# Designing a minibinder for a MerR family regulator

The binder covers a mostly helical surface: one long target helix, together with shorter helices and loops beside it, where nonpolar side chains lie among charged ones. The target is a MerR family transcriptional regulator from an unclassified Nocardioides, and the sequence may represent just one domain. All structures and outcomes here are computed, so they are plausible predictions that no experiment has checked.

Target sequence: MKIGEVAERTGVAARLIRYYEQQGLVTADRADNGYRSYTEAHVDRVERAAGLIQAGIPTRLVKVLLEAEDACAREEATCPDEVSHLLATELDGLDQRITCLTRSRDTIRRYLAQTRSQASGTA

Starting binder, 89 residues in two helices: QLLRIIITLRESIQTLKREKQQIRLRIIVLEMEAEEEEEEDEEDEEEEERNRRIIRFGRRQLRQIERLIRRLRALLSVVTRIYRRAAAQ

Modelled complex:
Amino acid sequence: MKIGEVAERTGVAARLIRYYEQQGLVTADRADNGYRSYTEAHVDRVERAAGLIQAGIPTRLVKVLLEAEDACAREEATCPDEVSHLLATELDGLDQRITCLTRSRDTIRRYLAQTRSQASGTA
Amino acid sequence: QLLRIIITLRESIQTLKREKQQIRLRIIVLEMEAEEEEEEDEEDEEEEERNRRIIRFGRRQLRQIERLIRRLRALLSVVTRIYRRAAAQ
């Protein structure tokens, strides 16, 4: 099928599908006439990539997660090692952000601290 | 390794959901207090302006929490699929 049909079925703009290909998230086949050709597997991969990216997952991690999911489907032995390493790094960053956001449950205390800094200049 | 990550993601989502609800409740209380001050016709512009800034800050925090929950749910979904496929081998 052509990129236009993939875009219609996935709800992903053709321009974004080409961007995903540039990033290595999807690889289109080439037909005998040199045009891009897509299969049902490509439609599924575009949908999976778009879902992760729209949720805010970095493209580099999306690529690794999709490759790991495919490797697990092929029963390759390296499937969990790469995922665990990159997820540990991502979770460290998320843990820091979660800590920062949960401290904001005292919104009034945080705001009062900011107001005090404005009144006194720096602190 | 993957199972521990799945558990951590679930716990993080629940923590963020609780924080989200607490911030919502604080905003509601501040909005109710602002309405009461308008009815009394008492001029306390500094407190009203301060409350509006707190509300804006709280709403910004809610948006950040909502975005993070979406990311964590997407991660949980894909990591769970990877774990299940690996366990079925």

Every replacement is made in the binder. Each design is compared with the parent sequence, the best one so far, which at first is the starting binder.

## Around the target's Gly56, Glu69 and Leu87

Problem: What happens with leucine in place of Arg71 and asparagine in place of Ile82?

Solution: Computed binding goes down sharply, and the model finds no reliable placement for the binder. In the parent, Arg71 hydrogen-bonds to the backbone of target Gly56 and forms a salt bridge with Glu90, while Ile82 rests against target Glu69 and Val83. Leucine cannot make those polar links and asparagine is poorly suited to nonpolar packing, so either could be responsible.

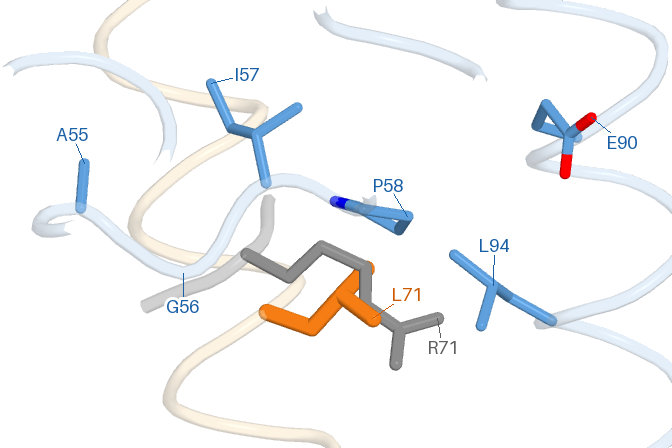
Leucine in place of Arg71 near target Gly56, Ile57 and Glu90, with the old side chain gray, the new one orange and target residues blue. In every panel, a dashed line is a polar contact in that particular model; the discussion ignores those that don't recur across predictions.

Problem: How does the binder fare with valine in place of Arg67 and tyrosine in place of Ala74?

Solution: Predicted affinity is lower, and the binding position becomes uncertain. Both original residues only graze target Ala55, with Ala74 also close to Leu52 and Ile57. A light contact need not mean spare room, and the tyrosine ring may crowd this patch.

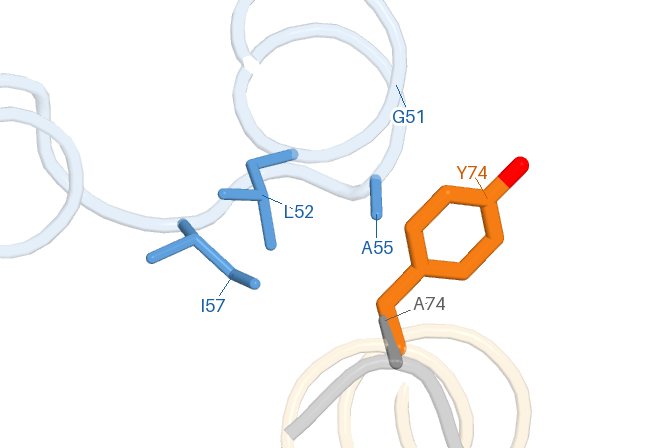
Tyrosine in place of Ala74, beside target Leu52, Ala55 and Ile57.

Problem: What follows from leucine in place of Ile5 and alanine in place of Arg81?

Solution: The design comes out behind in the prediction, with no dependable model of the complex. Ile5 lies against target Ser84, Leu87 and Leu91, where leucine's different branching may fit less well. Alanine also gives up Arg81's packing and salt bridge with target Glu69, and the two effects cannot be separated.

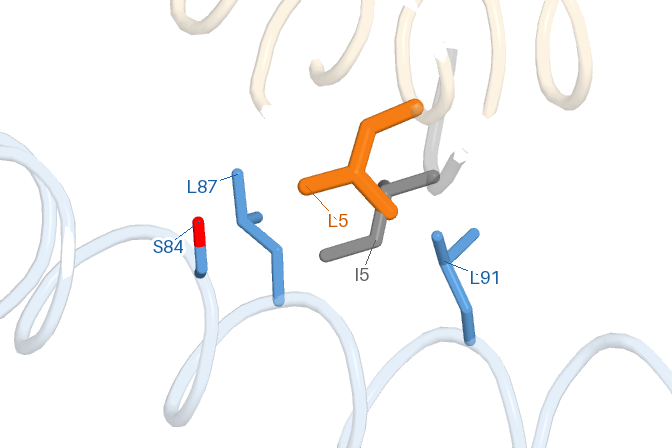
Leucine in place of Ile5, with target Ser84, Leu87 and Leu91.

## The middle of the interface and the binder's tail

Problem: What is the effect of lysine in place of Ser12 and isoleucine in place of Val78?

Solution: Computed binding goes up, and this design becomes the parent sequence. Ser12 hardly reaches the target, whereas lysine packs against its Ile98 and pairs with Asp95. Ile78 keeps valine's contacts with target Leu52 and Leu65 while adding a carbon. Fuller packing at either site may explain the gain.

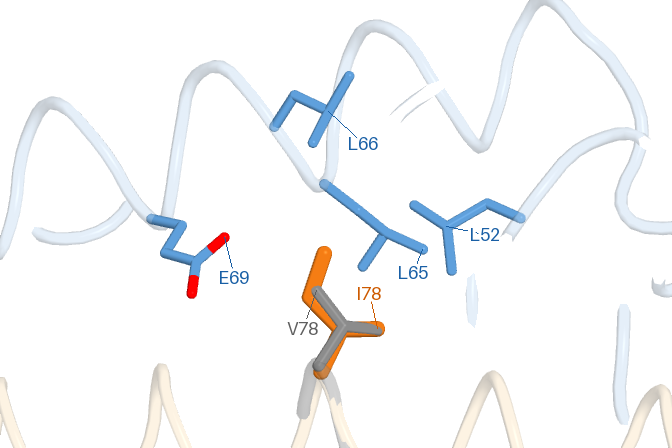
Isoleucine in place of Val78, among target Leu52, Leu65, Leu66 and Glu69.

Problem: Does anything change with serine in place of Gln61 and arginine in place of Gln89?

Solution: Predicted affinity is about the same, so the parent stays. Serine is too short to keep Gln61's hydrogen bond to target Ser104. At the binder's tail, arginine trades a hydrogen bond to the backbone of target Cys72 for contact with Glu75. Neither bond appears essential.

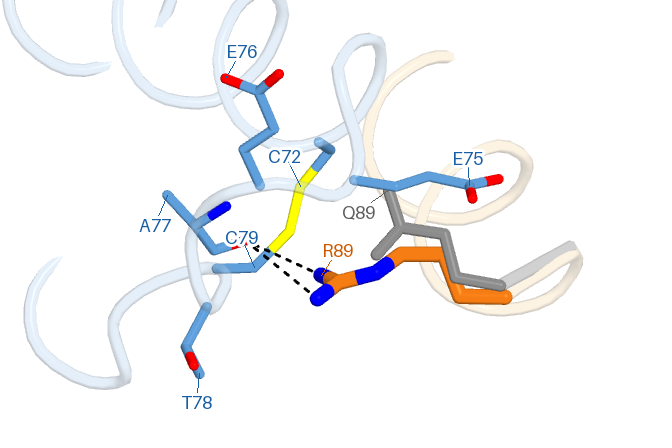
Arginine in place of Gln89, near target Cys72, Glu75 and Glu76.

Problem: What about valine in place of Phe57 and lysine in place of Leu68?

Solution: The pair is predicted to be very damaging, leaving no trustworthy binding position. Phe57 covers target Ser104 and Ile108, and Leu68 sits lightly among target Leu94, Arg97, Ile98 and Leu101. Valine probably leaves a gap, while lysine would bring a positive charge into a mostly nonpolar patch beside an arginine.

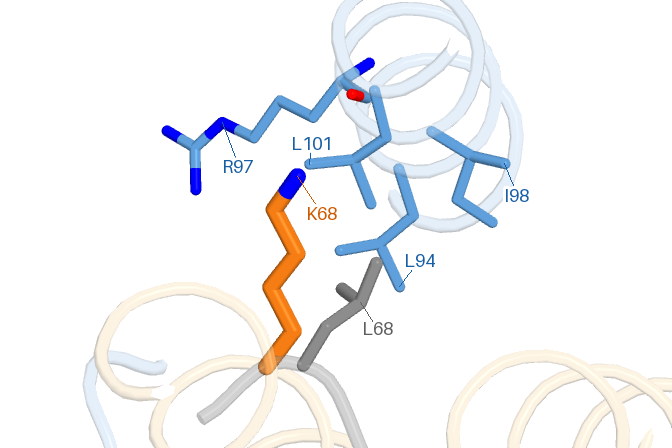
Lysine in place of Leu68, facing target Leu94, Arg97, Ile98 and Leu101.

Problem: How does serine in place of Glu19 combine with arginine in place of Gln89?

Solution: The combination is predicted to be tolerated, with no real gain, and is not kept. Serine exchanges Glu19's packing and salt bridge with target Arg105 for a hydrogen bond to the same residue. Arg89 again meets target Glu75. A negative charge at binder position 19 seems dispensable.

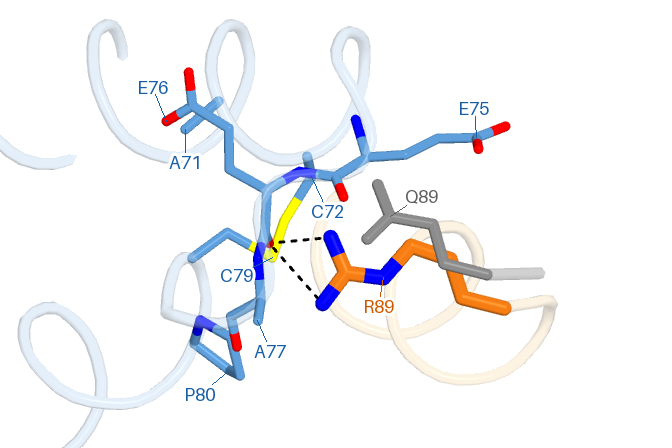
Arginine in place of Gln89, alongside target Cys72, Glu75 and Pro80.

## The target's Ala55 patch and Glu69 helix

Problem: What results from histidine in place of Leu72 and arginine in place of Ala74?

Solution: The design scores far below the parent, and the model cannot dock it with confidence. Leu72 normally packs against target Leu94, a poor partner for the more polar histidine. Arginine, meanwhile, may be too long and too charged for alanine's spot by target Leu52, Ala55 and Ile57.

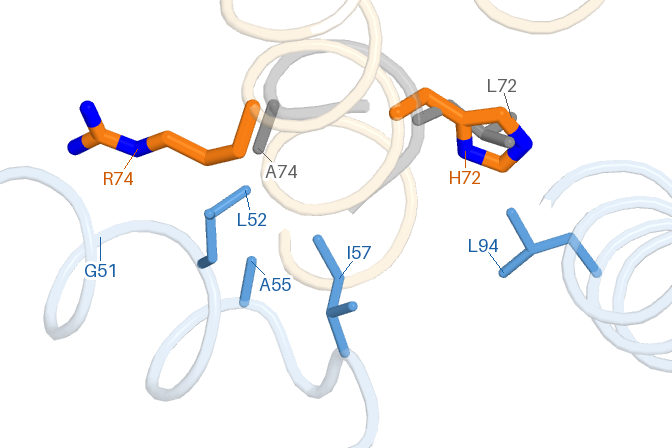
Arginine in place of Ala74 and histidine in place of Leu72, with target Leu52, Ala55, Ile57 and Leu94.

Problem: How do serine in place of Leu2 and lysine in place of Arg85 affect the binder?

Solution: Computed binding goes down. Lysine keeps the salt bridge with target Glu69 but loses arginine's hydrogen bond to that residue's backbone and its packing on Cys72 and Ala73. Serine drops Leu2's faint contacts, and binder Ile5 and Leu9 lose touch with target Leu87 and Leu91, respectively. This end of the interface may be loosening along both binder helices.

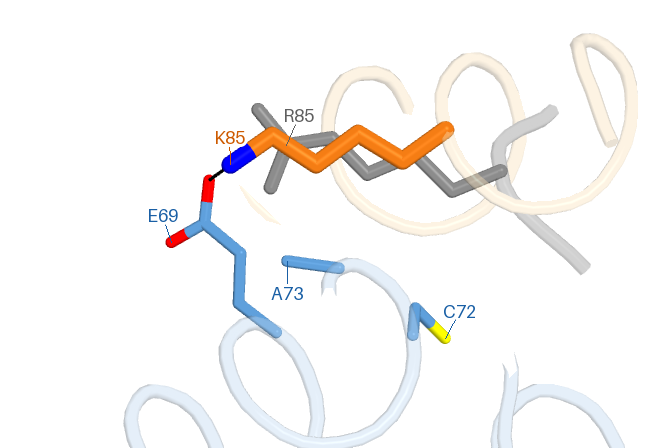
Lysine in place of Arg85, next to target Glu69, Cys72 and Ala73.

Problem: What comes of tryptophan in place of Arg67 and phenylalanine in place of Ala74?

Solution: Predicted affinity is much lower, and no convincing complex emerges. Two large rings replace residues that merely brush the patch around target Ala55. Tyrosine, arginine and phenylalanine at binder position 74 all accompany losses, which suggests limited space, although each comes with a second replacement.

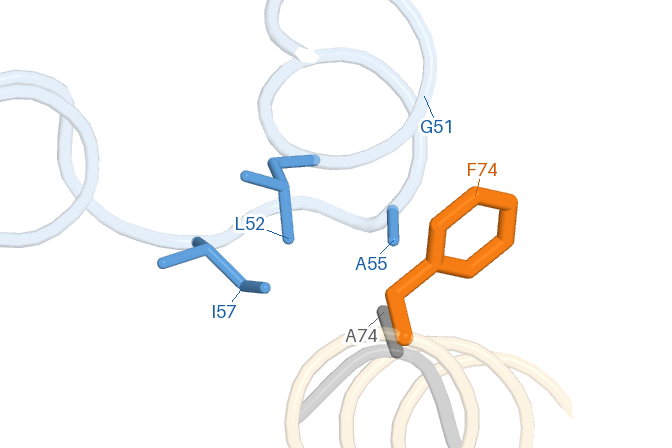
Phenylalanine in place of Ala74, near target Gly51, Leu52, Ala55 and Ile57.

## Along the target helix from Arg105 to Arg116

Problem: What happens with glutamine in place of Arg26 and tyrosine in place of Ile54?

Solution: This design comes out ahead in the prediction and is the new parent sequence. Glutamine retains the contact with target Leu112, adds Ile108 and hydrogen-bonds to the backbone of Arg105. Tyrosine touches target Ile108 as well as Tyr111, and binder Leu30 and Asn51 also reach Tyr111. Removing a positive charge from beside this arginine-rich stretch may help, as may the broader packing.

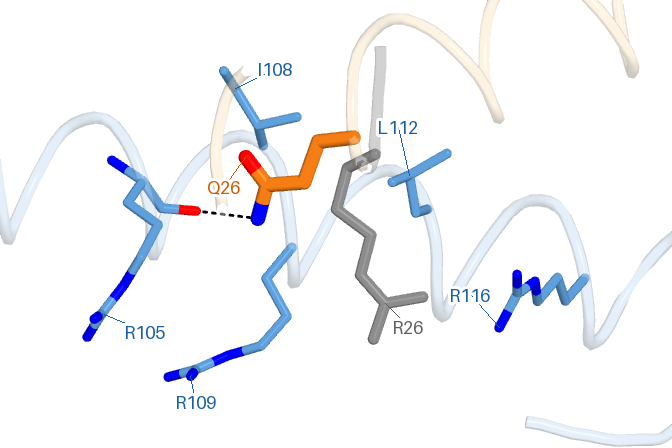
Glutamine in place of Arg26, with target Arg105, Ile108, Arg109 and Leu112.

Problem: How does the design respond to glutamine in place of Tyr54 and tryptophan in place of Phe57?

Solution: It scores below the parent. Glutamine still meets target Tyr111 but loses Ile108, while tryptophan keeps target Ser104 and Ile108 and adds Thr107. The polar glutamine may cover this surface poorly, or the larger ring may fit awkwardly.

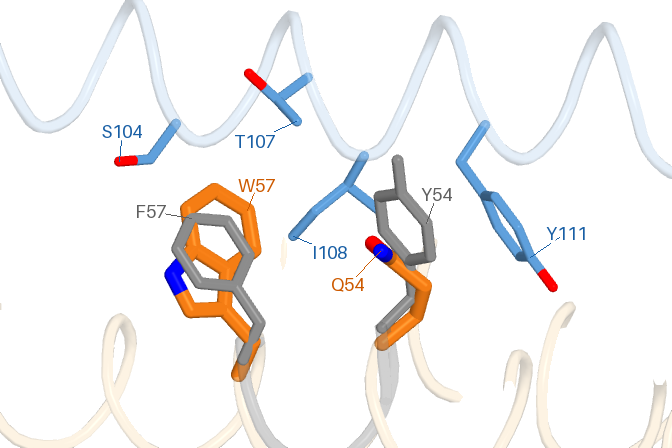
Tryptophan in place of Phe57 and glutamine in place of Tyr54, against target Ser104, Thr107, Ile108 and Tyr111.

Problem: What do leucine in place of Glu19 and glutamate in place of Val29 do?

Solution: Together they are predicted to be advantageous, and both pass into the parent sequence. Leucine gives up glutamate's polar links to target Thr102 and Arg105 and packs against both instead, plausibly using the nonpolar stem of the arginine. Glu29 keeps valine's contact with target Leu112 and adds a salt bridge to Arg116. This design alone cannot show which matters more.

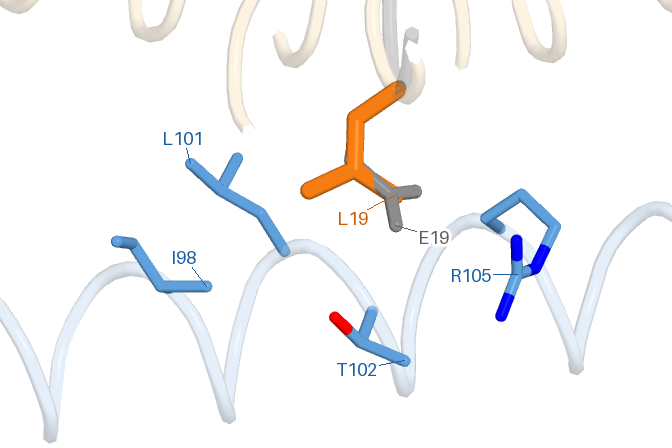
Leucine in place of Glu19, near target Ile98, Leu101, Thr102 and Arg105.

## Across the interface, from the target's Glu69 to Arg116

Problem: What is the outcome with isoleucine in place of Leu72 and tyrosine in place of Arg81?

Solution: Computed binding holds roughly steady, and the parent is retained. Isoleucine preserves the nonpolar contact with target Leu94. Tyrosine lies against target Glu69 without arginine's salt bridge, so that charge pair appears optional, at least when a large side chain remains.

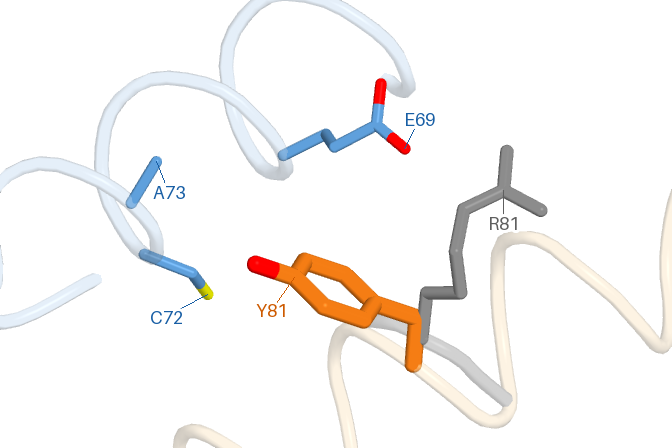
Tyrosine in place of Arg81, beside target Glu69, Cys72 and Ala73.

Problem: How does the binder do with glycine in place of Asn51 and tyrosine in place of Gly58?

Solution: It falls far behind in the prediction. Glycine loses Asn51's hydrogen bond and most of its contact with target Tyr111. Tyr58 goes well beyond glycine's slight touch on target Ile108, packing there and on Arg105 and bonding to the Arg105 backbone, but binder Gln26 loses its own bond to that backbone. The ring may displace its neighbors, and the new glycine may weaken the binder's helix.

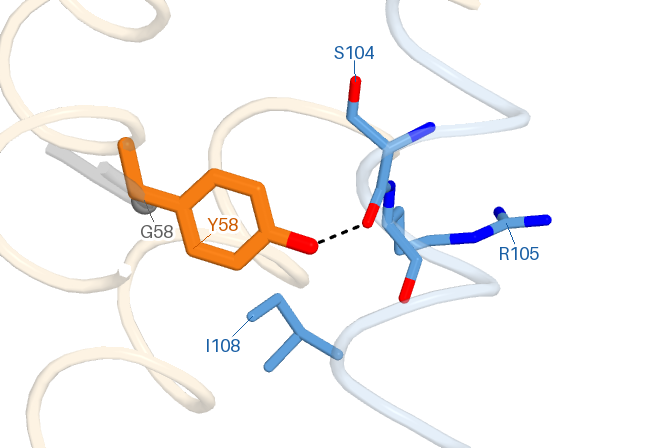
Tyrosine in place of Gly58, with target Ser104, Arg105 and Ile108.

Problem: What follows from arginine in place of Glu29 and glutamine in place of Arg70?

Solution: The design scores level with the parent and is set aside. Arg29 still packs on target Leu112, though it now brings a like charge near Arg116, and position 70 only skims target Ala55 before and after. The Glu29 salt bridge therefore seems to contribute little.

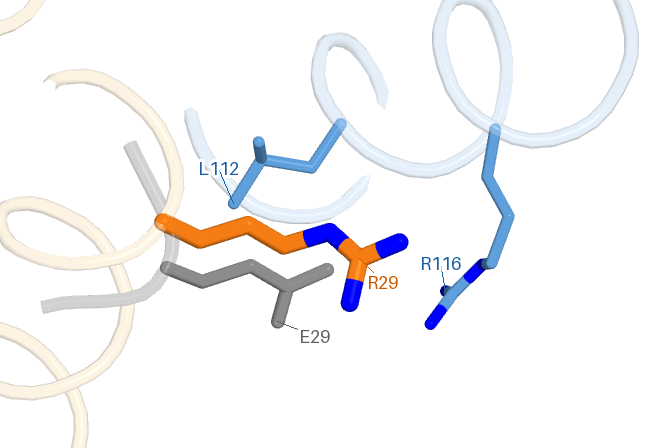
Arginine in place of Glu29, near target Leu112 and Arg116.

Problem: What is the effect of isoleucine in place of Leu9 and glutamate in place of Lys12?

Solution: Predicted affinity hardly moves, so neither replacement is adopted. Ile9 keeps the contact with target Leu91. Glu12 loses target Leu94 and faces Asp95 with a like charge instead of a salt bridge, yet still packs on Ile98. Reach may matter more than charge here.

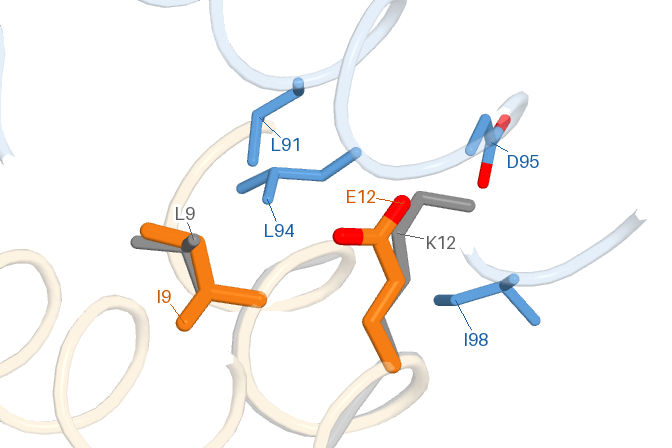
Glutamate in place of Lys12 and isoleucine in place of Leu9, with target Leu91, Leu94, Asp95 and Ile98.

Problem: What happens with isoleucine in place of Gln26 and isoleucine in place of Tyr54?

Solution: Both are predicted to be tolerated as a pair, and the parent stands. Ile26 lacks the hydrogen bond to the backbone of target Arg105 but packs on Ile108, Arg109 and Leu112. Ile54 loses target Thr107 while keeping Ile108 and Tyr111. Uncharged side chains that cover Ile108 seem sufficient.

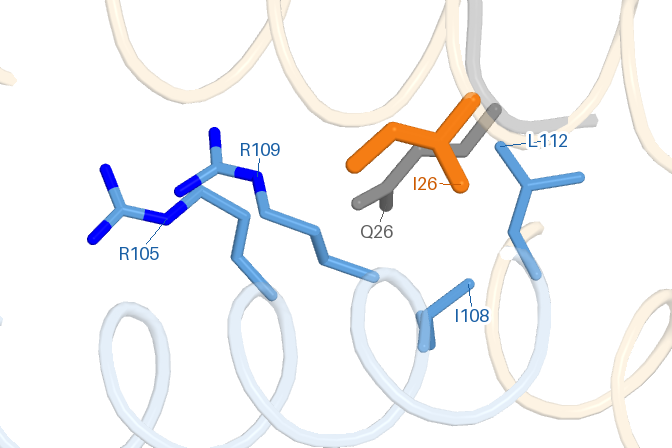
Isoleucine in place of Gln26, among target Arg105, Ile108, Arg109 and Leu112.

## The complete interface

The best design carries Lys12, Leu19, Gln26, Glu29, Tyr54 and Ile78. Its predicted affinity is far higher than the starting binder's, and its interface is modelled with confidence.

Final sequence: QLLRIIITLREKIQTLKRLKQQIRLQIIELEMEAEEEEEEDEEDEEEEERNRRYIRFGRRQLRQIERLIRRLRALLSIVTRIYRRAAAQ

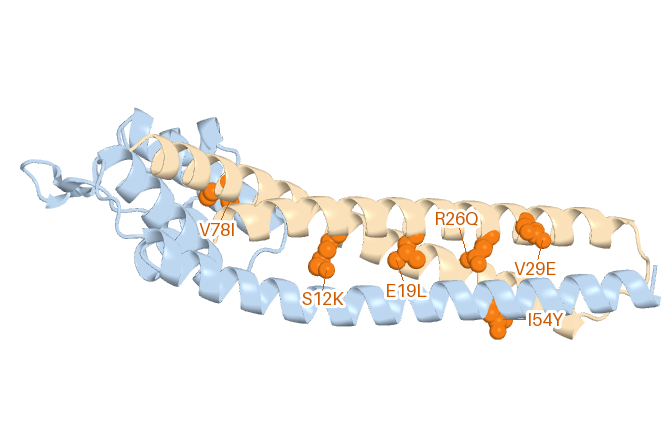
The whole final complex, with the target pale blue, the binder pale orange and side chains that differ from the start as orange spheres.

Because replacements come in pairs, advice on any single position is an inference. The predictions favor continuous packing along the target's long helix: aliphatic residues at binder positions 5, 9, 68 and 72 against target Leu87, Leu91 and Leu94, a long side chain at 12 over Ile98, and leucine at 19 against Thr102 and Arg105. Around target Ile108 and Tyr111, they favor an uncharged residue at binder position 26, tyrosine or isoleucine at 54, phenylalanine at 57 and asparagine at 51.

On the shorter target helices and loops, they favor binder Ile78 against Leu52 and Leu65, Ile82 and Arg85 by Glu69, and Arg71 bridging Gly56 and Glu90. Charge appears negotiable at binder positions 12, 29 and 81. The predictions argue against bulk at positions 58 and 74, polar or charged residues at 68, 72 and 82, and glycine at 51.